The binder covers a patch of a Cytophagales acetyltransferase where strands bearing a tryptophan, a leucine and an aspartate meet a short helical stretch and several loops. It is a 67-residue minibinder with three helices, the second and third of which face this surface.

Target sequence: MPITSIAYAELPAATQSTLGQLTHAEFGHVPIVQQYQWATPDWSMLLHDDQGQLMAFYNLVLRTVTFDGHPVQLAGLNNVITPPALRGHGYAKQLLLATEPQWWEPLGAQHGLLVCADHMMPYYRKLGWYPVEAALYFSQPDGQHHRFESNVMLRSPSALQVHPAEIDLGGLPW

Starting binder sequence: MVEEVERLFEEVKEAYQKNPRFENTYRLLAIIYERYMAKVKAGKASEEVAKFLISLARGLLKRLRAS

Co-folded model of the target and the binder:
């Protein structure tokens, strides 16, 4: 099955619209999603079948943030979605596992970071993500600083884990 | 592919000078570009990395020219 790895801004407008519609259907009712403005993706990974049907996608926000005041380059995992009719076949897992090496090289991330609901933590743990107890901060367009009250999980290219006390996203959340 | 990477990076630099938006993306592109060009000089350039640079540069150009 073909995989596309591409800058989000380079996607055709129709494809961006499809991804946005799926994102809104999945998360548009969640109060925190409605409350804040969210980062525009920098990069997209798409899995299609041989007939061009979208099987799964995810986006990345590529950003230098701080861990305990120190700069860290992150791949911010966002919008991991399988269309509802295609769920239960591991397409998103397949896409994540096949494309994760690109986060480290050439995209230059030191770690992956996601936030998720409690019920999704077992899914990401099976993919090698680990939870951290960090206080997570982000901002909004007016510069207001907020604390993100959610589960924070990291992914690292080595077996060594990092456990910062504070993470500052330095911008819009993902 | 090297020629296209070089051309696109010069276009991004010019667009960024006129509209210095998306600094994080620009700095990432520059880091990857410098590493790639060092590999080119060593005769070890990766076509895979060139494809990433081209896509990142084209995407950033679209954003800089649209904003």
């Amino acid at each position: 099955m073909p995989i596309t790895s591409i800058a989000y801004a380079e996607l055709p407008a129709a494809t961006q619209s499809t991804l946005g519609q799926l994102t809104h259907a999945e998360f548009g009712h969640v109060p925190i999603v409605q409350q804040y403005q969210w980062a525009t993706p920098d990069w997209s990974m798409l899995l299609h079948d041989d007939q061009g049907q979208l099987m799964a996608f995810y986006n990345l926000v590529l950003r230098t943030v701080t861990f305990d005041g120190h700069p860290v380059q992150l791949a911010g995992l966002n919008n991991v979605i399988t269309p509802p009719a295609l769920r239960g076949h591991g397409y998103a897992k397949q896409l994540l596992l096949a494309t994760e090496p690109q986060w480290w090289e050439p995209l230059g991330a030191q770690h992956g970071l996601l936030v998720c609901a409690d019920h999704m933590m077992p899914y990401y743990r099976k993919l090698g993500w680990y939870p951290v107890e960090a206080a997570l901060y982000f901002s909004q367009p007016d510069g207001q600083h907020h604390r993100f009250e959610s589960n924070v999980m990291l992914r690292s290219p080595s077996a060594l884990q990092v456990h910062p006390a504070e993470i500052d996203l330095g911008g819009l959340p993902w | 592919m090297v020629e296209e990477v070089e051309r696109l990076f010069e276009e991004v630099k010019e667009a960024y000078q006129k509209n210095p938006r998306f600094e994080n993306t620009y700095r990432l592109l520059a880091i990857i570009y410098e590493r790639y060009m060092a590999k080119v000089k060593a005769g070890k350039a990766s076509e895979e990395v060139a494809k990433f640079l081209i896509s990142l540069a084209r995407g950033l150009l679209k954003r800089l020219r649209a904003s």

All structures here are computed, and any gain, loss or preservation of binding is a prediction rather than a measurement. Each round makes one or more substitutions in the binder and is compared with the working design, the best one up to that point.

Binder Arg27, in helix 2, has no lasting contact with the target. What happens when Arg27Glu reverses its charge?

The variant ranks lower, so the starting sequence remains the working design. Glu27 only grazes target Thr64. The change in charge may be unfavorable, but the contacts do not explain the loss.

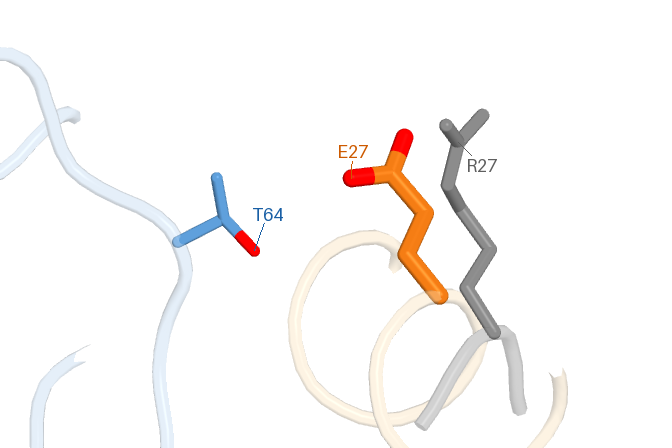
Arg27Glu near target Thr64, with the old side chain in gray, the new one in orange and target residues in blue. Only one of the repeated predictions is pictured each time, with dashes for its possible hydrogen bonds; the text goes by what most predictions agree on, which may be fewer bonds.

Glu48, in binder helix 3, also makes no regular contact with the target. How does the hydrophobic substitution Glu48Leu fare?

It ranks far lower and is dropped. The binder can no longer be placed on the target with confidence. Exposed glutamates often stabilize helices and keep a surface polar, so the effect could act through the binder's own structure, though this is a guess.

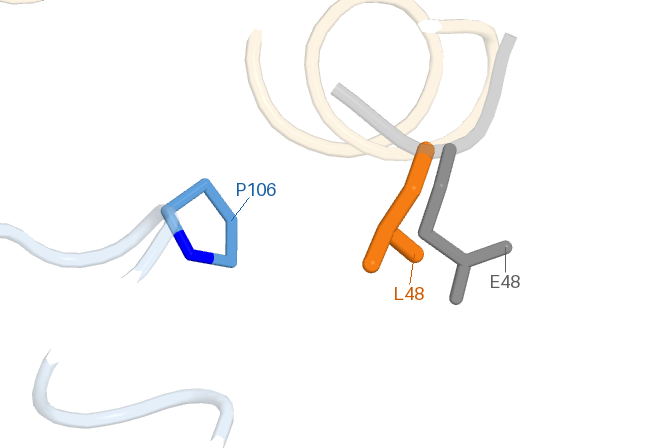
Glu48Leu beside target Pro106.

In helix 3, binder Leu56 rests against target Trp43, while binder Arg58 lies along target Glu10 and forms a salt bridge with it. What comes of Leu56Ala/Arg58Tyr?

The pair ranks far lower and is discarded, again with no reliable binding position. Alanine offers the tryptophan much less nonpolar surface, and tyrosine cannot form a salt bridge. Either change could be responsible.

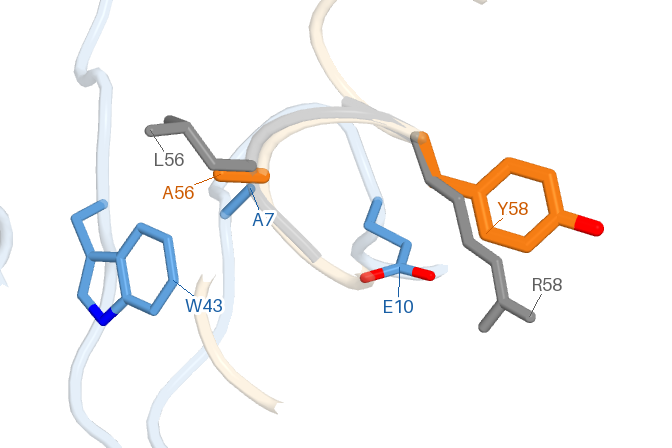
Leu56Ala/Arg58Tyr, overlaid on the earlier design's pose, with target Ala7, Glu10 and Trp43.

Earlier in that helix, binder Val49 touches target Pro106, and binder Phe52 lies against target Trp43, Gln102, Pro106 and Leu107. What does shrinking both, with Val49Ala/Phe52Val, do?

This variant ranks higher and becomes the working design. Ala49 still meets Pro106, and Val52 keeps Trp43, Pro106 and Leu107 while letting go of Gln102. The salt bridge from binder Arg58 to target Glu10 disappears. Smaller nonpolar groups may let the helix sit more comfortably against the target loop, although neither substitution can be credited alone.

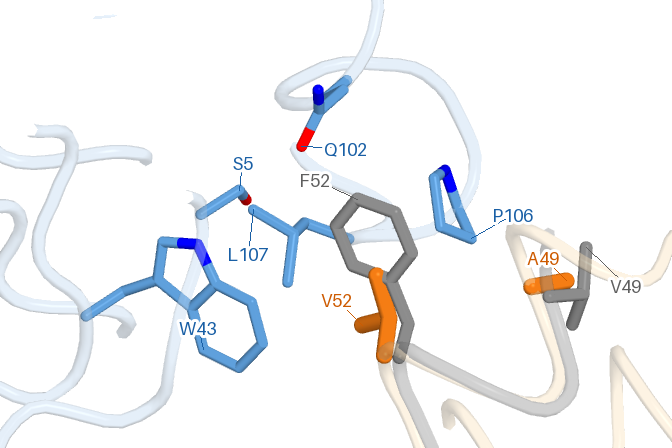
Val49Ala/Phe52Val with target Ser5, Trp43, Gln102, Pro106 and Leu107.

Ser46 sits in a binder loop and does not engage the target. Does Ser46Thr make a difference?

The ranking is about level, and serine stays. Thr46 does not engage the target either, as might be expected of a similar small, polar side chain away from the interface.

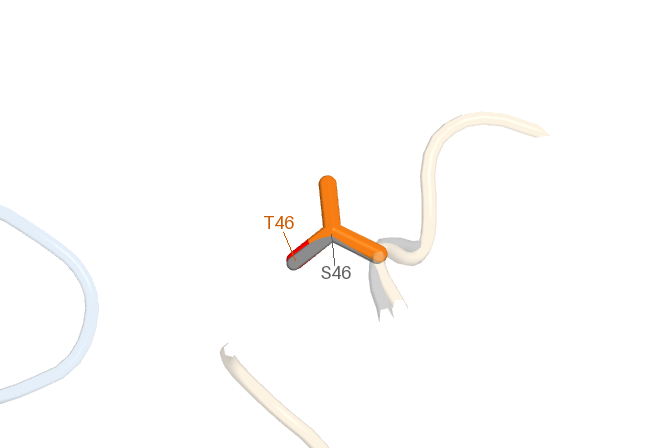
Ser46Thr, with no target residue near enough to draw.

Binder Gln17, in helix 1, has no persistent target partner, and Thr25, in helix 2, only brushes target Asp42 in the current model. Where does Gln17Lys/Thr25Ser rank?

It comes out roughly even with the working design and is not kept. Lys17 finds no partner, and Ser25 brushes Asp42 as threonine did. The salt bridge between binder Arg58 and target Glu10 returns without lifting the rank, which suggests that it is not decisive.

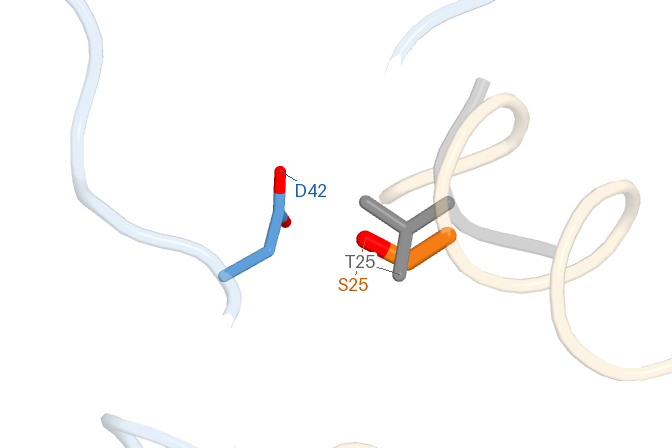
Thr25Ser next to target Asp42.

Binder Ile32, in helix 2, leans on Leu107 in a target loop. What follows from Ile32Leu, which merely moves a branch in the side chain?

The design ranks higher, and Leu32 is carried forward. Its partner is still Leu107, so no new contact accounts for the gain. Leucine may fit this nonpolar neighbor better, and it generally favors a helix more than isoleucine does.

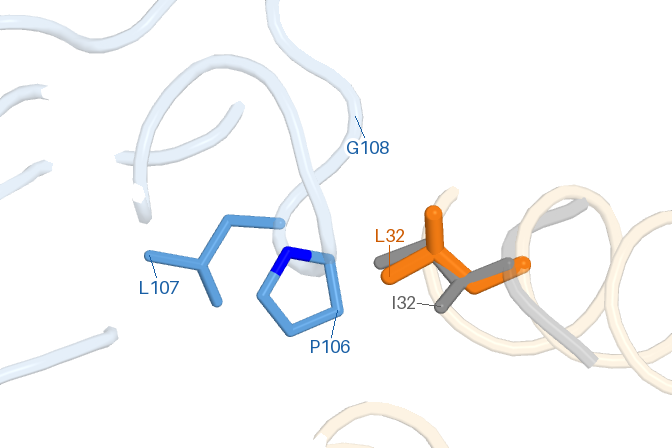
Ile32Leu with target Pro106, Leu107 and Gly108.

Binder Arg35, in helix 2, hydrogen-bonds to the backbone of target Gly108, and binder Arg63, in helix 3, contacts target Ala9. What is the effect of Arg35Trp/Arg63Lys?

The result ranks far lower, and both arginines stay. Trp35 lies against target Glu105 without the bond to Gly108, while Lys63 still reaches Ala9. Losing a long, flexible hydrogen-bond donor at 35 is a plausible cause, but the lysine could also contribute.

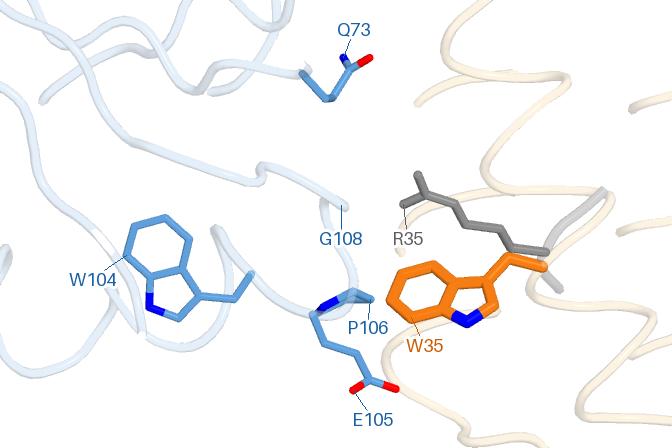
Arg35Trp with target Gln73, Trp104, Glu105, Pro106 and Gly108.

What if binder Arg63, with its contact to target Ala9, is changed alone, as Arg63His?

Histidine ranks far lower and is rejected. It still contacts Ala9, so the contacts offer no clear explanation. Its stiff ring or its mostly neutral charge might sit poorly near target Thr40 and Asp42.

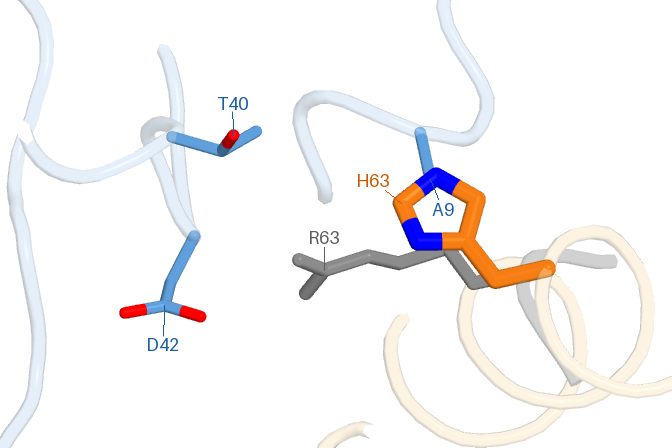
Arg63His with target Ala9, Thr40 and Asp42.

How does Arg63Asn, a short amide in place of the same arginine beside target Ala9, compare?

The rank is essentially unchanged, and arginine is retained. Asn63 hardly reaches Ala9, while binder Lys62 gains a hydrogen bond to the backbone of target Leu11, which may compensate. A positive charge at 63 thus seems dispensable, and histidine's problem is more likely its shape.

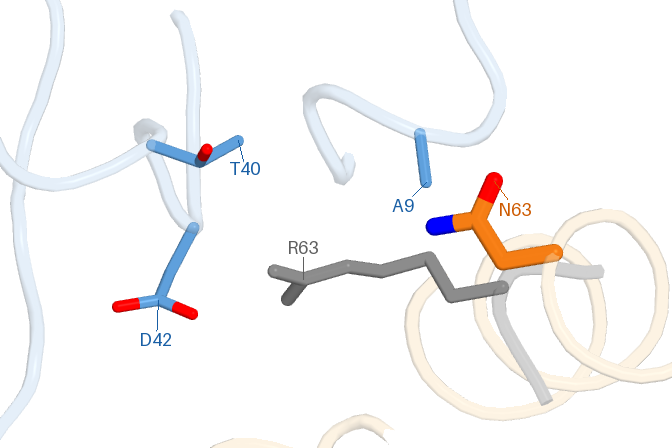
Arg63Asn with target Ala9, Thr40 and Asp42.

Binder Leu28, in helix 2, sits against Leu62 on a target strand. What does the shorter side chain of Leu28Val bring?

It ranks far higher and gives the new working design. Val28 contacts both Leu62 and Arg63 of the target. Elsewhere, binder Asn24 gains a hydrogen bond to the backbone of target Gly170, binder Leu56 reaches target Leu62, and binder Arg63 meets target Thr40. A salt bridge from binder Lys39 to target Glu105 is lost. Gains across both helices suggest that the smaller residue lets the whole binder settle closer.

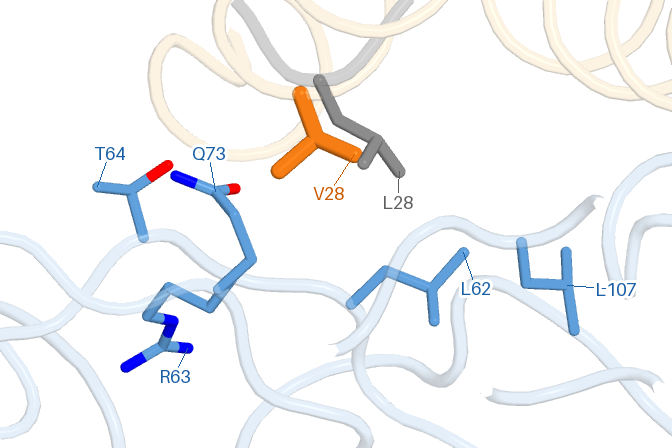
Leu28Val with target Leu62, Arg63, Thr64, Gln73 and Leu107.

Binder Val52 nestles among target Trp43, Pro106 and Leu107, and binder Leu56 spans target Trp43 and Leu62. How do two aromatic side chains, Val52Tyr/Leu56Trp, perform here?

The variant ranks far lower and is set aside. Yet the old partners all remain: Tyr52 adds hydrogen bonds to target Ser5 and Gln102 and presses against the latter, and Trp56 adds a contact with target Asp42. One or both rings probably crowd the interface, so extra contacts need not mean a better fit.

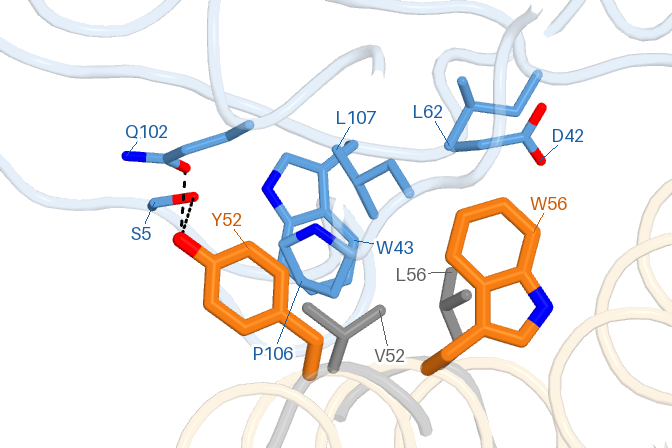
Val52Tyr/Leu56Trp with target Ser5, Asp42, Trp43, Leu62, Gln102, Pro106 and Leu107.

Binder Gly59, in helix 3, skims target Ala9 and Glu10. What happens when Gly59Ser gives it a side chain?

The design ranks lower, so glycine stays. Ser59 lightly touches target Ala7, Ala9 and Glu10, but binder Leu32 loses target Leu107 and binder Arg63 loses Ala9. The helix seems to pass so close to the target that even serine nudges the binder out of place.

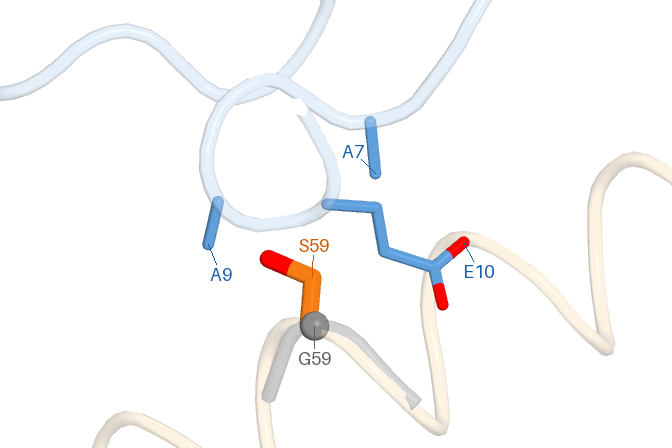
Gly59Ser with target Ala7, Ala9 and Glu10.

Binder Glu6, in helix 1, has no stable target contact, while binder Thr25 now hydrogen-bonds to target Asp42. What is the outcome of Glu6Arg/Thr25Ser?

The two designs rank about equally, and the working design stands. Arg6 stays uninvolved, and Ser25 preserves the bond to Asp42. Both rounds with serine at 25 suggest that threonine's methyl group matters little.

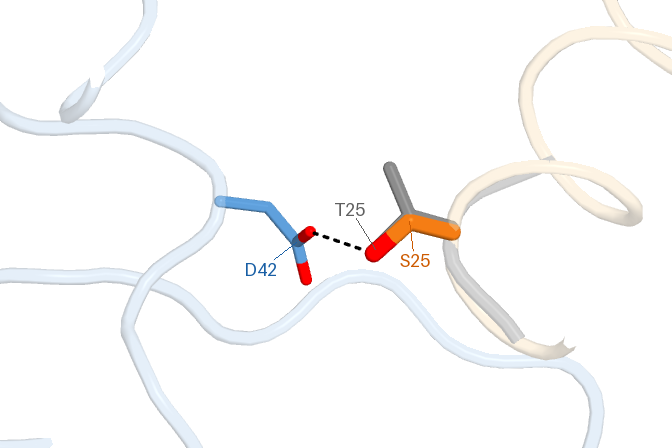
Thr25Ser and target Asp42.

Binder Ala49, early in helix 3, is now only in glancing contact with target Pro106. How does Ala49Pro rank?

There is no appreciable change, and alanine is kept. Pro49 makes fuller contact with Pro106. Proline is often tolerated near the start of a helix, and the added contact may be too peripheral to matter.

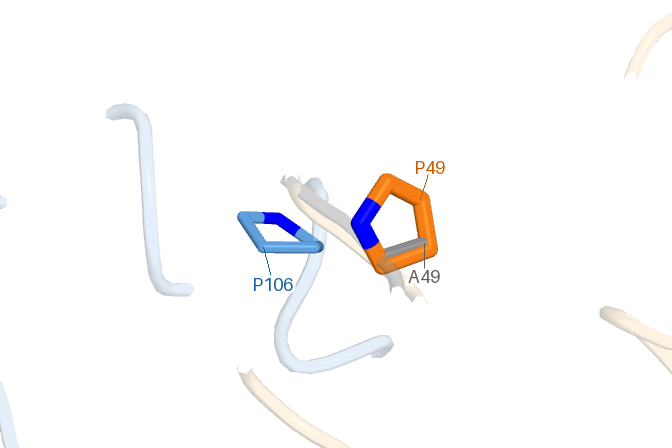
Ala49Pro against target Pro106.

Binder Val52 still lies among target Trp43, Pro106 and Leu107. What does the small, polar substitution Val52Ser do?

It ranks far lower and is not adopted. Ser52 holds no consistent contact with the target, the binder shifts position, and binder Asn24 loses its hydrogen bond to target Gly170. Valine probably anchors helix 3 in this hydrophobic patch, where a hydroxyl is a poor replacement.

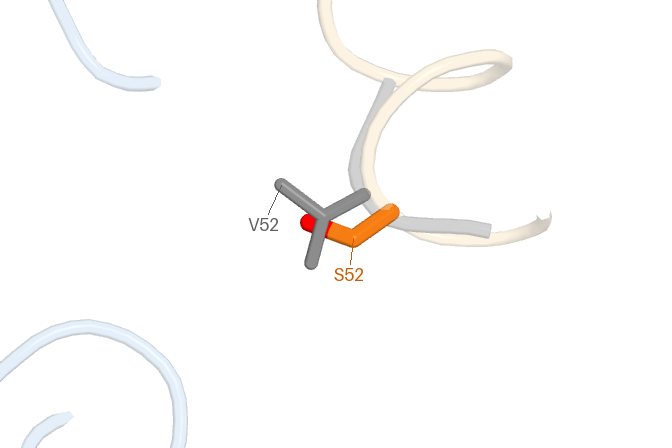
Val52Ser, with the old binder overlaid on the new pose and no target residue near enough to draw.

The best design overall carries Leu28Val/Ile32Leu/Val49Ala/Phe52Val. It ranks far higher than the start, and its interface is predicted with confidence.

Final binder sequence: MVEEVERLFEEVKEAYQKNPRFENTYRVLAILYERYMAKVKAGKASEEAAKVLISLARGLLKRLRAS

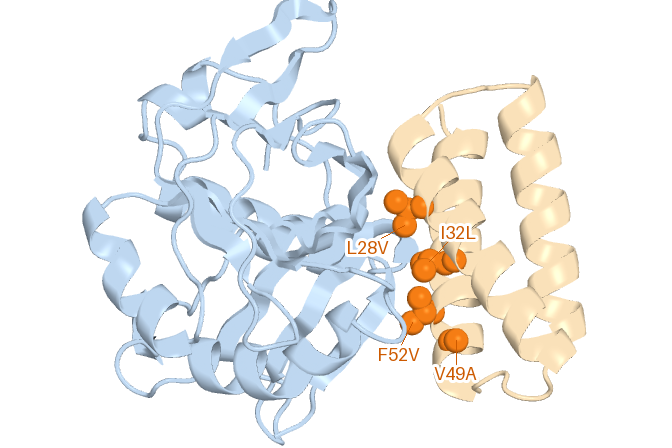
The final complex, with the target in pale blue, the binder in pale orange and side chains that differ from the start as orange spheres.

For this target, the predictions favor modest nonpolar side chains over the patch formed by its Trp43, Leu62, Pro106 and Leu107. Binder positions 28, 32, 52 and 56 carry this core, with valine preferred to leucine at 28, leucine to isoleucine at 32, and valine and leucine serving at 52 and 56. Alanine or proline suits 49, and glycine is favored over serine at 59.

Polar contacts surround the core in the final model. Binder Asn24 and Arg35 bond to the target backbone at Gly170 and Gly108, binder Ser55 to target Ala7 and Glu10, and binder Lys62 to the backbone of target Ala9. Target Asp42 takes a hydroxyl from binder position 25, where threonine or serine will do, and a salt bridge from binder Arg63, although asparagine was tolerated there in an earlier design.

The predictions argue against serine at binder position 52, histidine at 63, and the pairs Val52Tyr/Leu56Trp, Leu56Ala/Arg58Tyr and Arg35Trp/Arg63Lys. They also favor keeping binder Arg27 and Glu48, even though neither has a regular partner on the target.